The antibody Fv studied here covers a surface of strands, flanked by helices and loops, on the sublancin immunity protein SunI-like PH domain-containing protein from Bacillales. This surface offers hydrophobic side chains, exposed backbone and several charges.

Target: MVEISVKKIDNNFIIRWQLSKVEIPASEILNVHLDDTYGGDKKAAIRIGLPYGTTDRVVIETKKQTYILFTSNPSAIMKKLSA

Starting antibody: VH: EVQLVESGGGLVQPGGSLRLSCAASGFKLSDYAMNWVRQAPGKGLEWVGEIKDVLGIITTHYAESVKGRFTISRDDSKNSLYLQMNSLKTEDTAVYYCARFGRPIISGRPIPDKKGPWGQGTTVTVSS VL: DIVMTQTPLSLSVTPGQPASISCKSSQSVLTSAGKNYFNWVLQKPGQSPQRLIYEGSNRDSGVPDRFSGSGSGTDFTLKISRVEAEDVGVYYCMQTFDNTTFGQGTKLEIK

Co-folded model of the target and the binder:
């Protein structure tokens, strides 16, 4: 399974998975939390990663968008976000 | 038990400077967006600005009325929030509160949204 | 800035009677995740402000069930089903979606 990459560059968080890339300014982030709801029923959310085979999601709420990161290792993603 | 205590208010002349402090206990300031709110005599609440630490990135935002004159900072080792006020005007006369709004920036599960404390306020008077 | 407009600005209520306060925001404060970054705050005479309602409709701990919040997006309402003497003070609506702004306040008095 290709892992989600998270990097912190110039006050932005850069999230990559396969060929997709999302840039999130830190100033736009309202909350980051874990969610164990499979697939998520937030239709407007931008989904990154594969929704099956995992039980936990990392949810990034921003002023404009909600991002759901589907990962088998949400603690590693949270650690990368904190680095 | 969570608490915020402001200090540093006083009488100052127009054009002067003053630094307000806000000491937090019972929680870590760095986990939350922290705010300054003021209330002029007989008036409503006015947001002054915020400081937050988003995963190691410090961001600040200010109300237009204070931008360029006021600076919010914090000292994590003292768990304290500061408001540096420069080029003070008579319209800056108010009671100044520090306040915690809502949930932490990073939260585990469950995701608590507990009302944050407001301090008791400290009075700033800008007068000739 | 998101402008918060409260109506009415003053209420005088006989004890036991209901009260209702409206707040309209100039822009939606609803996130794509379905959360309203909207609060109701009470400042009792001589006290610091305190939050009553968060996310538009959730009562904070210790807030009596006679208080209820409703609405979403741009239109919000605070209702008090039976006003008591301890409810006097100034009620502010407040958004935290884009920076923070407050309504003008609604002063509630006992008639």
């Amino acid at each position: 399974m290709v892992e989600i990459s998270v990097k912190k560059i110039d006050n932005n968080f850069i999230i990559r998975w396969q060929l997709s890339k999302v840039e999130i300014p830190a100033s736009e982030i309202l909350n980051v939390h874990l969610d164990d709801t499979y697939g998520g029923d937030k239709k407007a959310a931008i989904r990154i990663g594969l929704p099956y085979g995992t039980t936990d999601r990392v949810v990034i709420e921003t002023k404009k968008q909600t991002y759901i990161l589907f990962t088998s290792n949400p603690s590693a993603i949270m650690k990368k976000l904190s680095a | 038990e969570v608490q915020l205590v402001e200090s540093g208010g006083g009488l100052v002349q127009p054009g002067g400077s003053l630094r307000l402090s806000c000491a937090a206990s019972g929680f870590k300031l760095s986990d939350y967006a922290m705010n300054w709110v003021r209330q002029a005599p007989g008036k409503g609440l006015e947001w002054v600005g915020e400081i937050k630490d988003v995963l190691g990135i410090i961001t600040t935002h200010y109300a237009e009325s204070v931008k360029g004159r006021f600076t919010i900072s914090r000292d994590d080792s003292k768990n304290s929030l500061y408001l540096q006020m420069n080029s003070l005007k008579t319209e800056d006369t108010a009671v100044y509160y520090c306040a915690r709004f809502g949930r932490p920036i990073i939260s585990g599960r469950p995701i608590p949204d507990k009302k944050g404390p407001w301090g008791q306020g400290t009075t700033v008077t800008v007068s000739s | 800035d998101i402008v918060m407009t409260q109506t009415p600005l003053s209420l005088s209520v006989t004890p036991g009677q209901p009260a209702s306060i409206s707040c309209k925001s100039s822009q939606s404060v609803l996130t794509s995740a379905g959360k309203n970054y909207f609060n109701w705050v009470l400042q009792k005479p001589g006290q610091s402000p305190q939050r009553l309602i968060y996310e538009g409709s959730n009562r904070d701990s210790g807030v009596p069930d006679r208080f209820s919040g409703s609405g979403s997006g741009t239109d919000f309402t605070l209702k008090i089903s039976r006003v008591e003497a301890e409810d006097v003070g100034v009620y502010y609506c407040m958004q935290t979606f884009d920076n923070t702004t407050f309504g003008q306040g609604t002063k509630l008095e006992i008639k």

All structures and outcomes here come from a structural model, so they are plausible predictions that no experiment has checked. Numbering is sequential along each chain.

At the start, heavy-chain CDR-H2 lies over target F13, A26 and I29, while CDR-H3 follows target N31 to L34. The light chain meets target L30, E61 and K63. Each variant is compared with its parent, the best design so far.

## Variant 1: Two heavy-chain loops

What happens with heavy-chain K52->Y, V54->L and P104->T together?

Result: The variant is far inferior by the score, and the parent stays. In the parent, K52 hydrogen-bonds to the target's I29 backbone, V54 rests on target A26 and I29, and the P104 backbone bonds to target N31. The variant cannot be placed reliably, so its contacts offer no explanation.

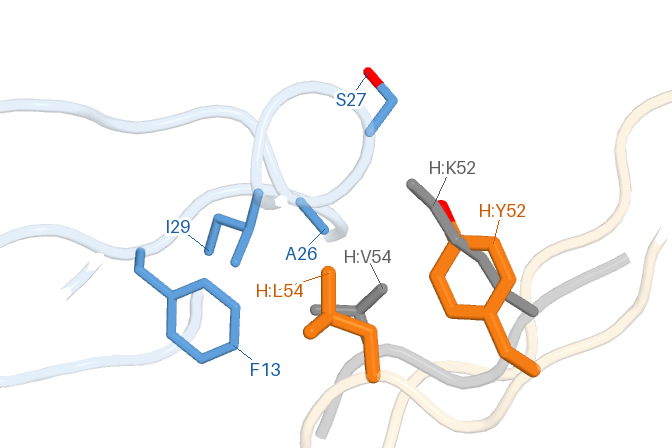
Heavy-chain V54->L and K52->Y, with old side chains gray, new ones orange, and target F13, A26, S27 and I29 blue. Only one of the repeated predictions is pictured each time, with dashes for its possible hydrogen bonds; some don't hold up in repeat predictions, and the text doesn't count them.

## Variant 2: Tyrosine in CDR-L3

How does light-chain D98->Y fare?

Result: It is about level with the parent and is not kept. Aspartate forms a salt bridge with target K63, whereas tyrosine finds no lasting contact. The bridge appears dispensable.

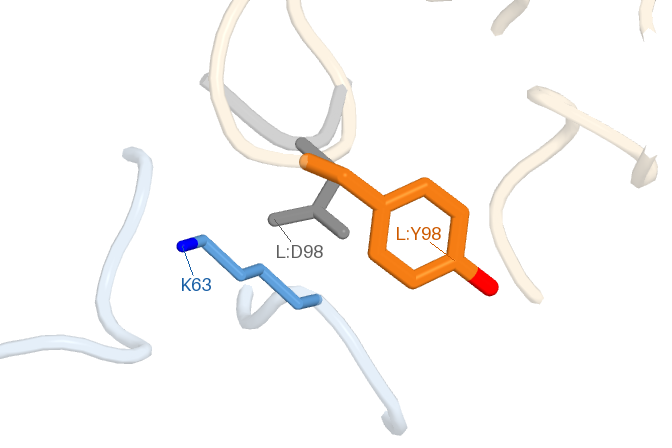
Light-chain D98->Y beside target K63.

## Variant 3: Phenylalanine in CDR-H2

What does heavy-chain L55->F do?

Result: Far superior by the score, this variant becomes the parent. Phenylalanine retains leucine's backbone hydrogen bond to target K8 and its packing against F13, L81 and S82, and also reaches target V32 and M78. The larger ring probably fills this hydrophobic patch between strands and helix more completely.

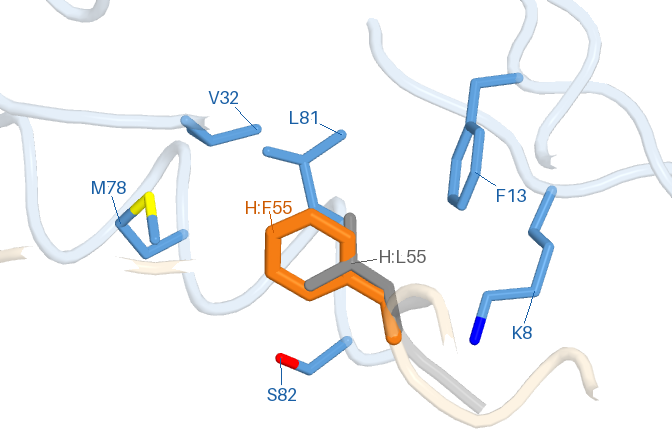
Heavy-chain L55->F among target K8, F13, V32, M78, L81 and S82.

## Variant 4: Serine in CDR-H3

What follows from heavy-chain I106->S?

Result: The replacement is superior by the score and is carried forward. Both side chains only graze target V32 and M78, so local contacts explain little. Elsewhere, light-chain S32 gains hydrogen bonds to target T66 and light-chain A33 meets target E61, suggesting that the antibody settles differently.

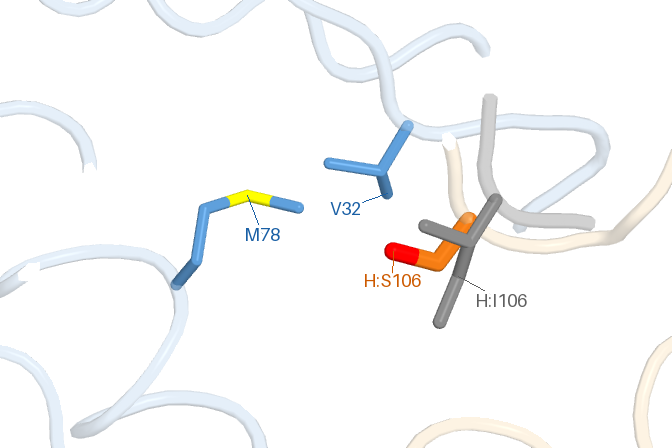
Heavy-chain I106->S near target V32 and M78.

## Variant 5: Histidine in CDR-H2

How does heavy-chain K52->H compare?

Result: By the score it is far inferior, and lysine stays. Lysine hydrogen-bonds to the backbone of target S27 and I29, while histidine merely brushes I29. Three CDR-H3 residues also lose backbone bonds to target N31 or V32. Lysine's reach may help hold both loops in place.

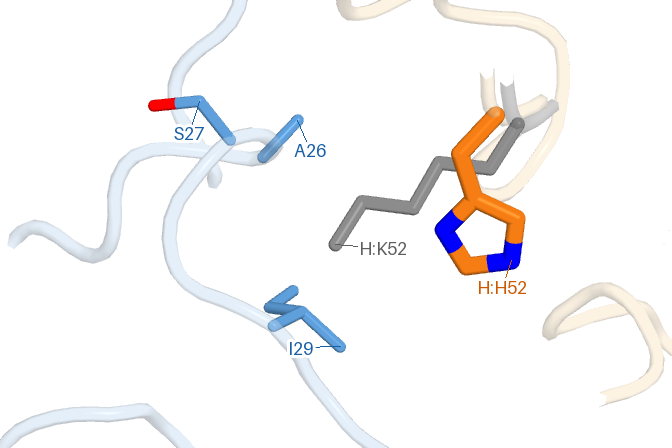
Heavy-chain K52->H beside target A26, S27 and I29.

## Variant 6: Glutamate in CDR-H3

What is the effect of heavy-chain G108->E?

Result: The score is essentially unchanged, and the parent stays. Glycine's backbone bond with target L34 gives way to a marginal contact, and light-chain A33 loses contacts. Heavy-chain R103 gains a salt bridge with target E61, which may compensate.

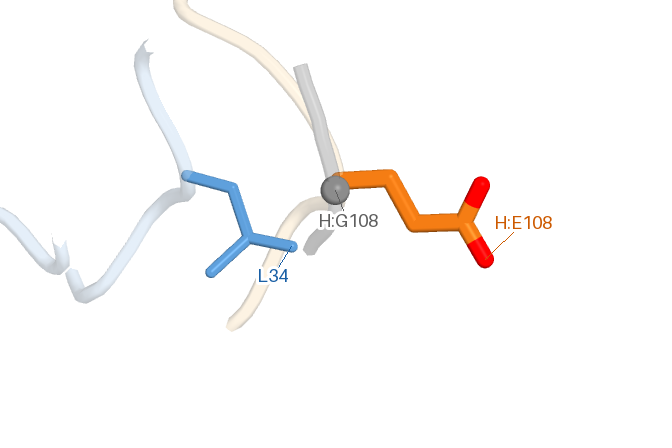
Heavy-chain G108->E next to target L34.

## Variant 7: Both CDR3 loops

What if heavy-chain G108->E comes with heavy-chain P110->D and light-chain F97->L?

Result: This combination is superior by the score, and all three replacements enter the parent. D110 keeps proline's packing against target H33 and adds a salt bridge with target K43, despite lying near the target's negative E61. L97 still touches target K63 but leaves L30, and E108 only grazes target L34. Since G108->E alone was neutral, the K43 bridge is a plausible contributor, though it is not tested separately.

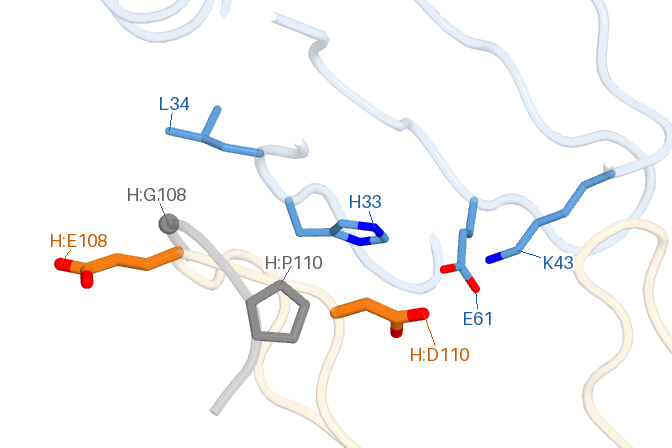
Heavy-chain P110->D and G108->E with target H33, L34, K43 and E61.

## Variant 8: Two acids and a glycine

How do heavy-chain K52->D and D110->E fare with light-chain S32->G?

Result: The variant is far inferior by the score and is dropped. It has no dependable modelled arrangement. The replacements put at risk K52's bonds to the target backbone, D110's bridge to target K43 and S32's bonds to target T66, but none can be singled out.

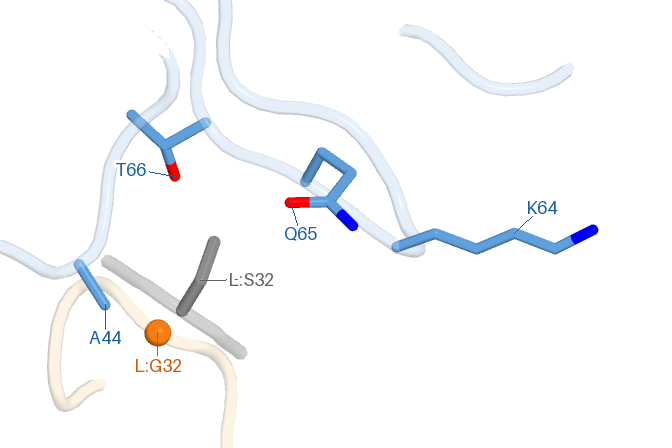
Light-chain S32->G near target A44, K64, Q65 and T66.

## Variant 9: Three hydroxyl side chains

What comes of heavy-chain T59->I and S107->P plus light-chain S32->R?

Result: They are inferior by the score, so the parent stands. I59 preserves threonine's packing on target A26 and S27. Proline, lacking both a hydroxyl and a backbone NH, loses serine's bonds to target N31 and V32. R32 trades bonds with target T66 for packing against Q65. Either loss could matter.

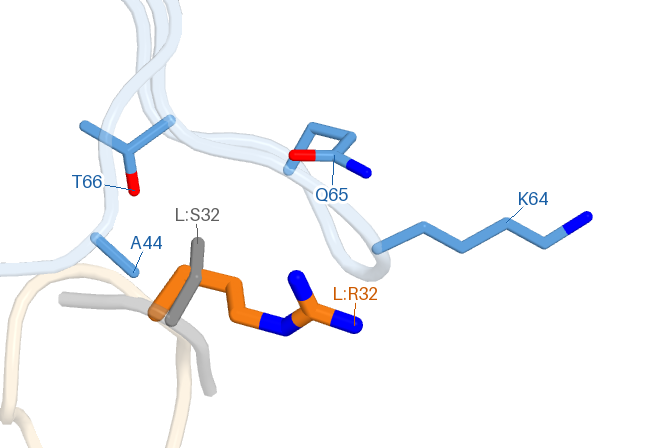
Light-chain S32->R near target A44, K64, Q65 and T66.

## Variant 10: Hydrophobic residues in CDR-H3

Where do heavy-chain I105->V, R109->V and D110->W lead?

Result: The variant, inferior by the score, is set aside. V105 keeps the backbone bond with target V32, and position 109 had little contact to lose. Tryptophan gives up aspartate's contacts with target H33 and K43, and heavy-chain R103 loses its bridge to target E61. The missing charge pairs may explain the decline.

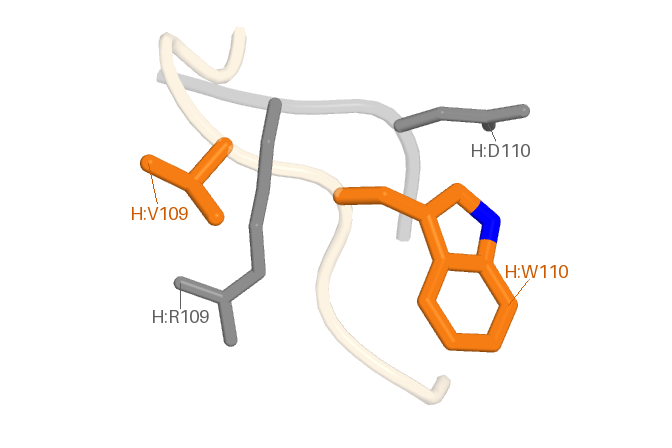
Heavy-chain D110->W and R109->V, with the parent laid onto the variant's pose.

## Variant 11: Phenylalanine in CDR-H3

What does heavy-chain I105->F do alone?

Result: It is far inferior by the score, and isoleucine stays. The backbone bond with target V32 survives, and the ring adds packing against target I29, L30 and N31. However, heavy-chain K52 loses hold of target S27, and heavy-chain S107 loses its bond to target N31. The added bulk seems to disturb neighbouring polar contacts.

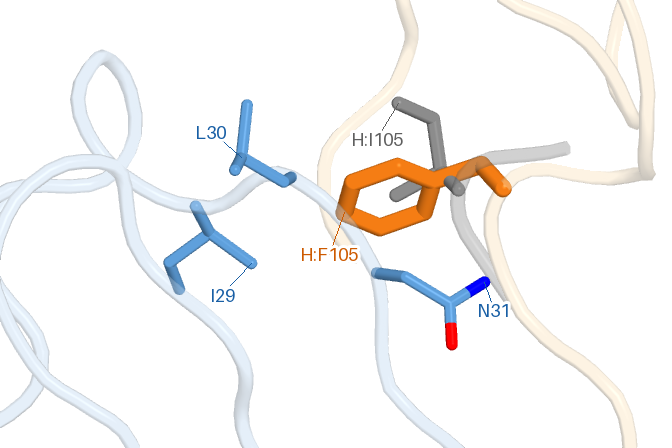
Heavy-chain I105->F beside target I29, L30 and N31.

## Variant 12: Polar exchanges

How do heavy-chain K52->R, T59->S and S107->E compare?

Result: By the score the trio is inferior and is not kept. Arginine bonds to the target backbone at I29 but no longer at S27, and S59 loses threonine's packing on target A26 and S27. E107 keeps serine's bonds and adds a backbone bond with target L34, apparently too little to offset the losses around S27.

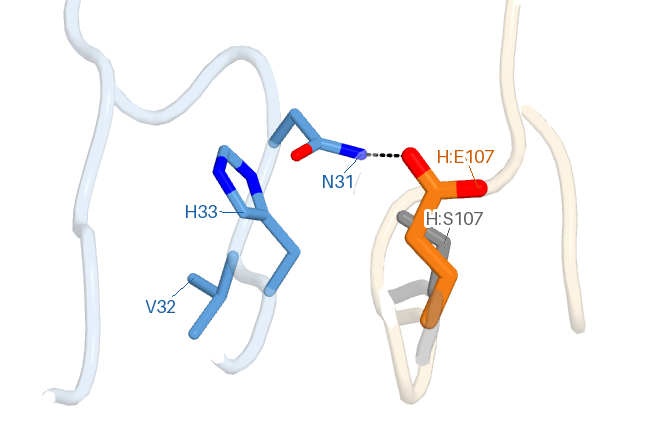
Heavy-chain S107->E along target N31, V32 and H33.

## Variant 13: Two charges and a ring

What happens with heavy-chain K52->L, F55->Y and R103->N?

Result: This variant is far inferior by the score, leaving the parent in place. Tyrosine touches the same target residues as phenylalanine. L52 loses lysine's bonds to the target backbone, and N103 loses arginine's contacts with target N31 and E61. These losses are likely causes, although a cost from tyrosine's hydroxyl cannot be excluded.

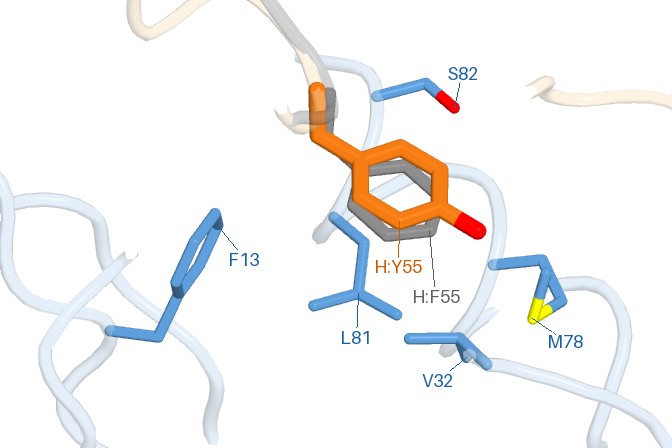
Heavy-chain F55->Y among target F13, V32, M78, L81 and S82.

## Variant 14: Lysine in CDR-H3

How does heavy-chain R103->K fare?

Result: The two are comparable by the score, and arginine stays. Lysine likewise rests against target N31 and pairs with target E61, suggesting that either long, positive side chain serves.

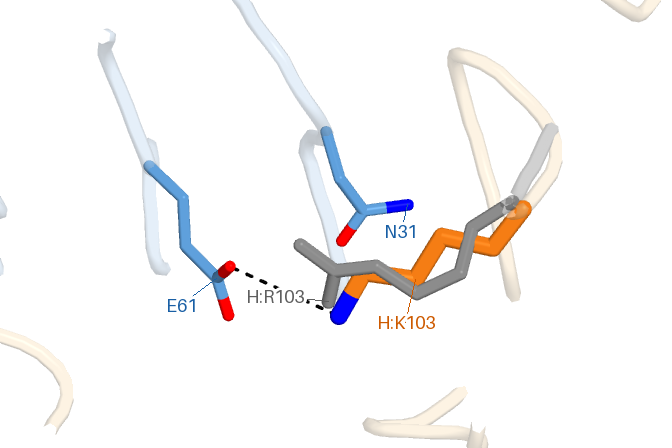
Heavy-chain R103->K with target N31 and E61.

## Variant 15: Threonine in CDR-L3

What about light-chain D98->T?

Result: It roughly ties with the parent and is not adopted. Threonine still lies against target K63, with a hydrogen bond replacing the salt bridge. Again, the negative charge seems optional.

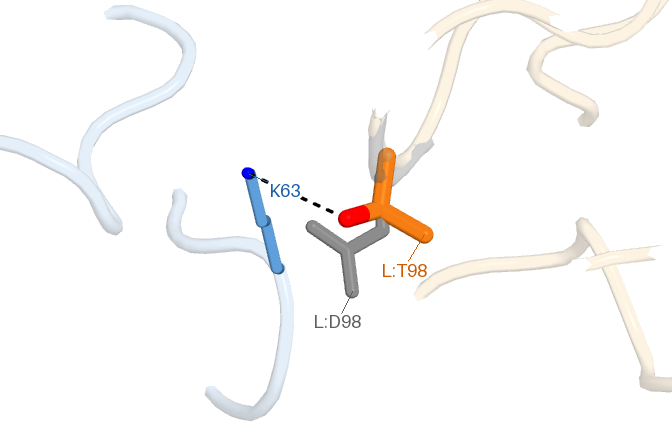
Light-chain D98->T beside target K63.

## Variant 16: Nonpolar residues in both chains

What do heavy-chain S107->V and E108->F do alongside light-chain Y37->M?

Result: Together they are inferior by the score and are dropped. Valine keeps the backbone bond with target V32 and touches H33, but loses serine's bond to target N31. F108 packs more closely on target L34 than glutamate does, and M37 retains contact with target L30. The added packing may not repay the lost hydrogen bond.

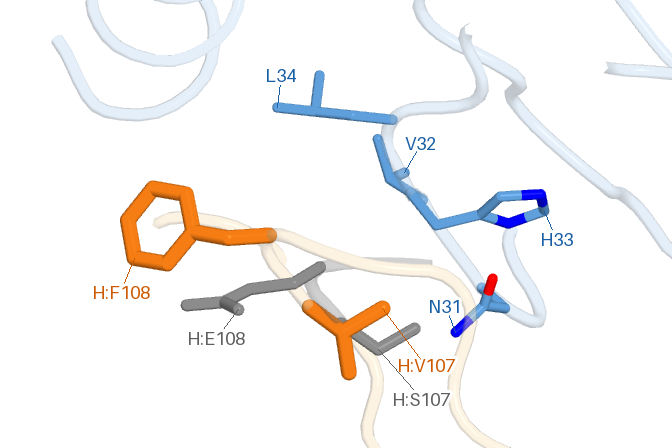
Heavy-chain S107->V and E108->F along target N31, V32, H33 and L34.

## Variant 17: Arginine and two isoleucines

What follows from heavy-chain I57->R and S106->I with light-chain A33->I?

Result: The variant is inferior by the score, and the parent remains. R57 gains a bond to the target's D10 backbone, but loses isoleucine's contact with target F13 and brings positive charge near target K8. I33 exchanges a backbone bond to target T66 for packing, and I106 reverses an earlier favorable replacement. Any of these could contribute.

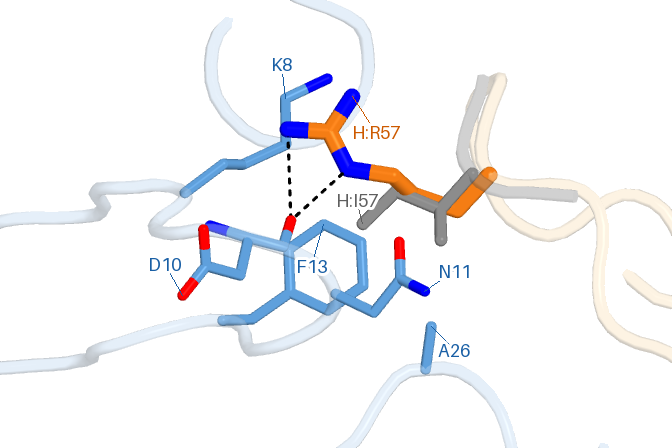
Heavy-chain I57->R among target K8, D10, N11, F13 and A26.

## What this target wants

Variant 7 is the best overall, far superior to the start by the score, and its interface is predicted with confidence. It carries heavy-chain L55->F, I106->S, G108->E and P110->D, plus light-chain F97->L.

Final antibody: VH: EVQLVESGGGLVQPGGSLRLSCAASGFKLSDYAMNWVRQAPGKGLEWVGEIKDVFGIITTHYAESVKGRFTISRDDSKNSLYLQMNSLKTEDTAVYYCARFGRPISSERDIPDKKGPWGQGTTVTVSS VL: DIVMTQTPLSLSVTPGQPASISCKSSQSVLTSAGKNYFNWVLQKPGQSPQRLIYEGSNRDSGVPDRFSGSGSGTDFTLKISRVEAEDVGVYYCMQTLDNTTFGQGTKLEIK

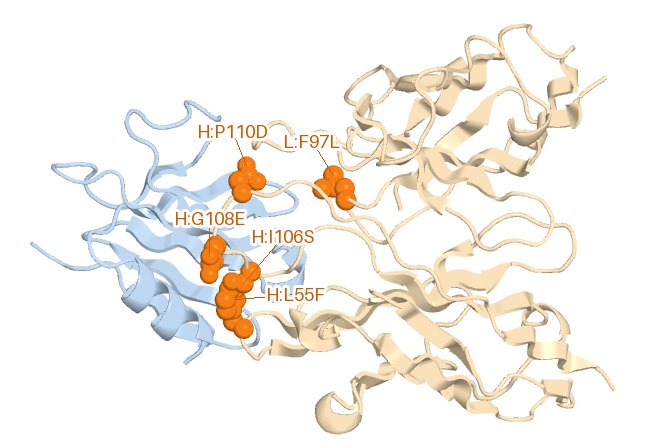
The final complex, with the target pale blue, the antibody pale orange and side chains that differ from the start as orange spheres.

In heavy-chain CDR-H2, the predictions most clearly favor phenylalanine at 55, filling the patch around target F13 and M78, and lysine at 52, reaching the target backbone at S27 and I29. Every variant that replaces this lysine is inferior, though only histidine is tested alone.

In heavy-chain CDR-H3, they favor backbone pairing with target V32, serine over isoleucine at 106, and isoleucine over bulky phenylalanine at 105. Arginine or lysine at 103 suits target E61. Combined replacements give more tentative support to serine at 107 and to aspartate at 110 facing target K43.

Light-chain 98 is tolerant, while light-chain S32 and A33 supply hydrogen bonds to target T66 that seem worth keeping. Overall, the predictions favor avoiding extra packing that costs existing hydrogen bonds and, less certainly, positive charge beside target K8.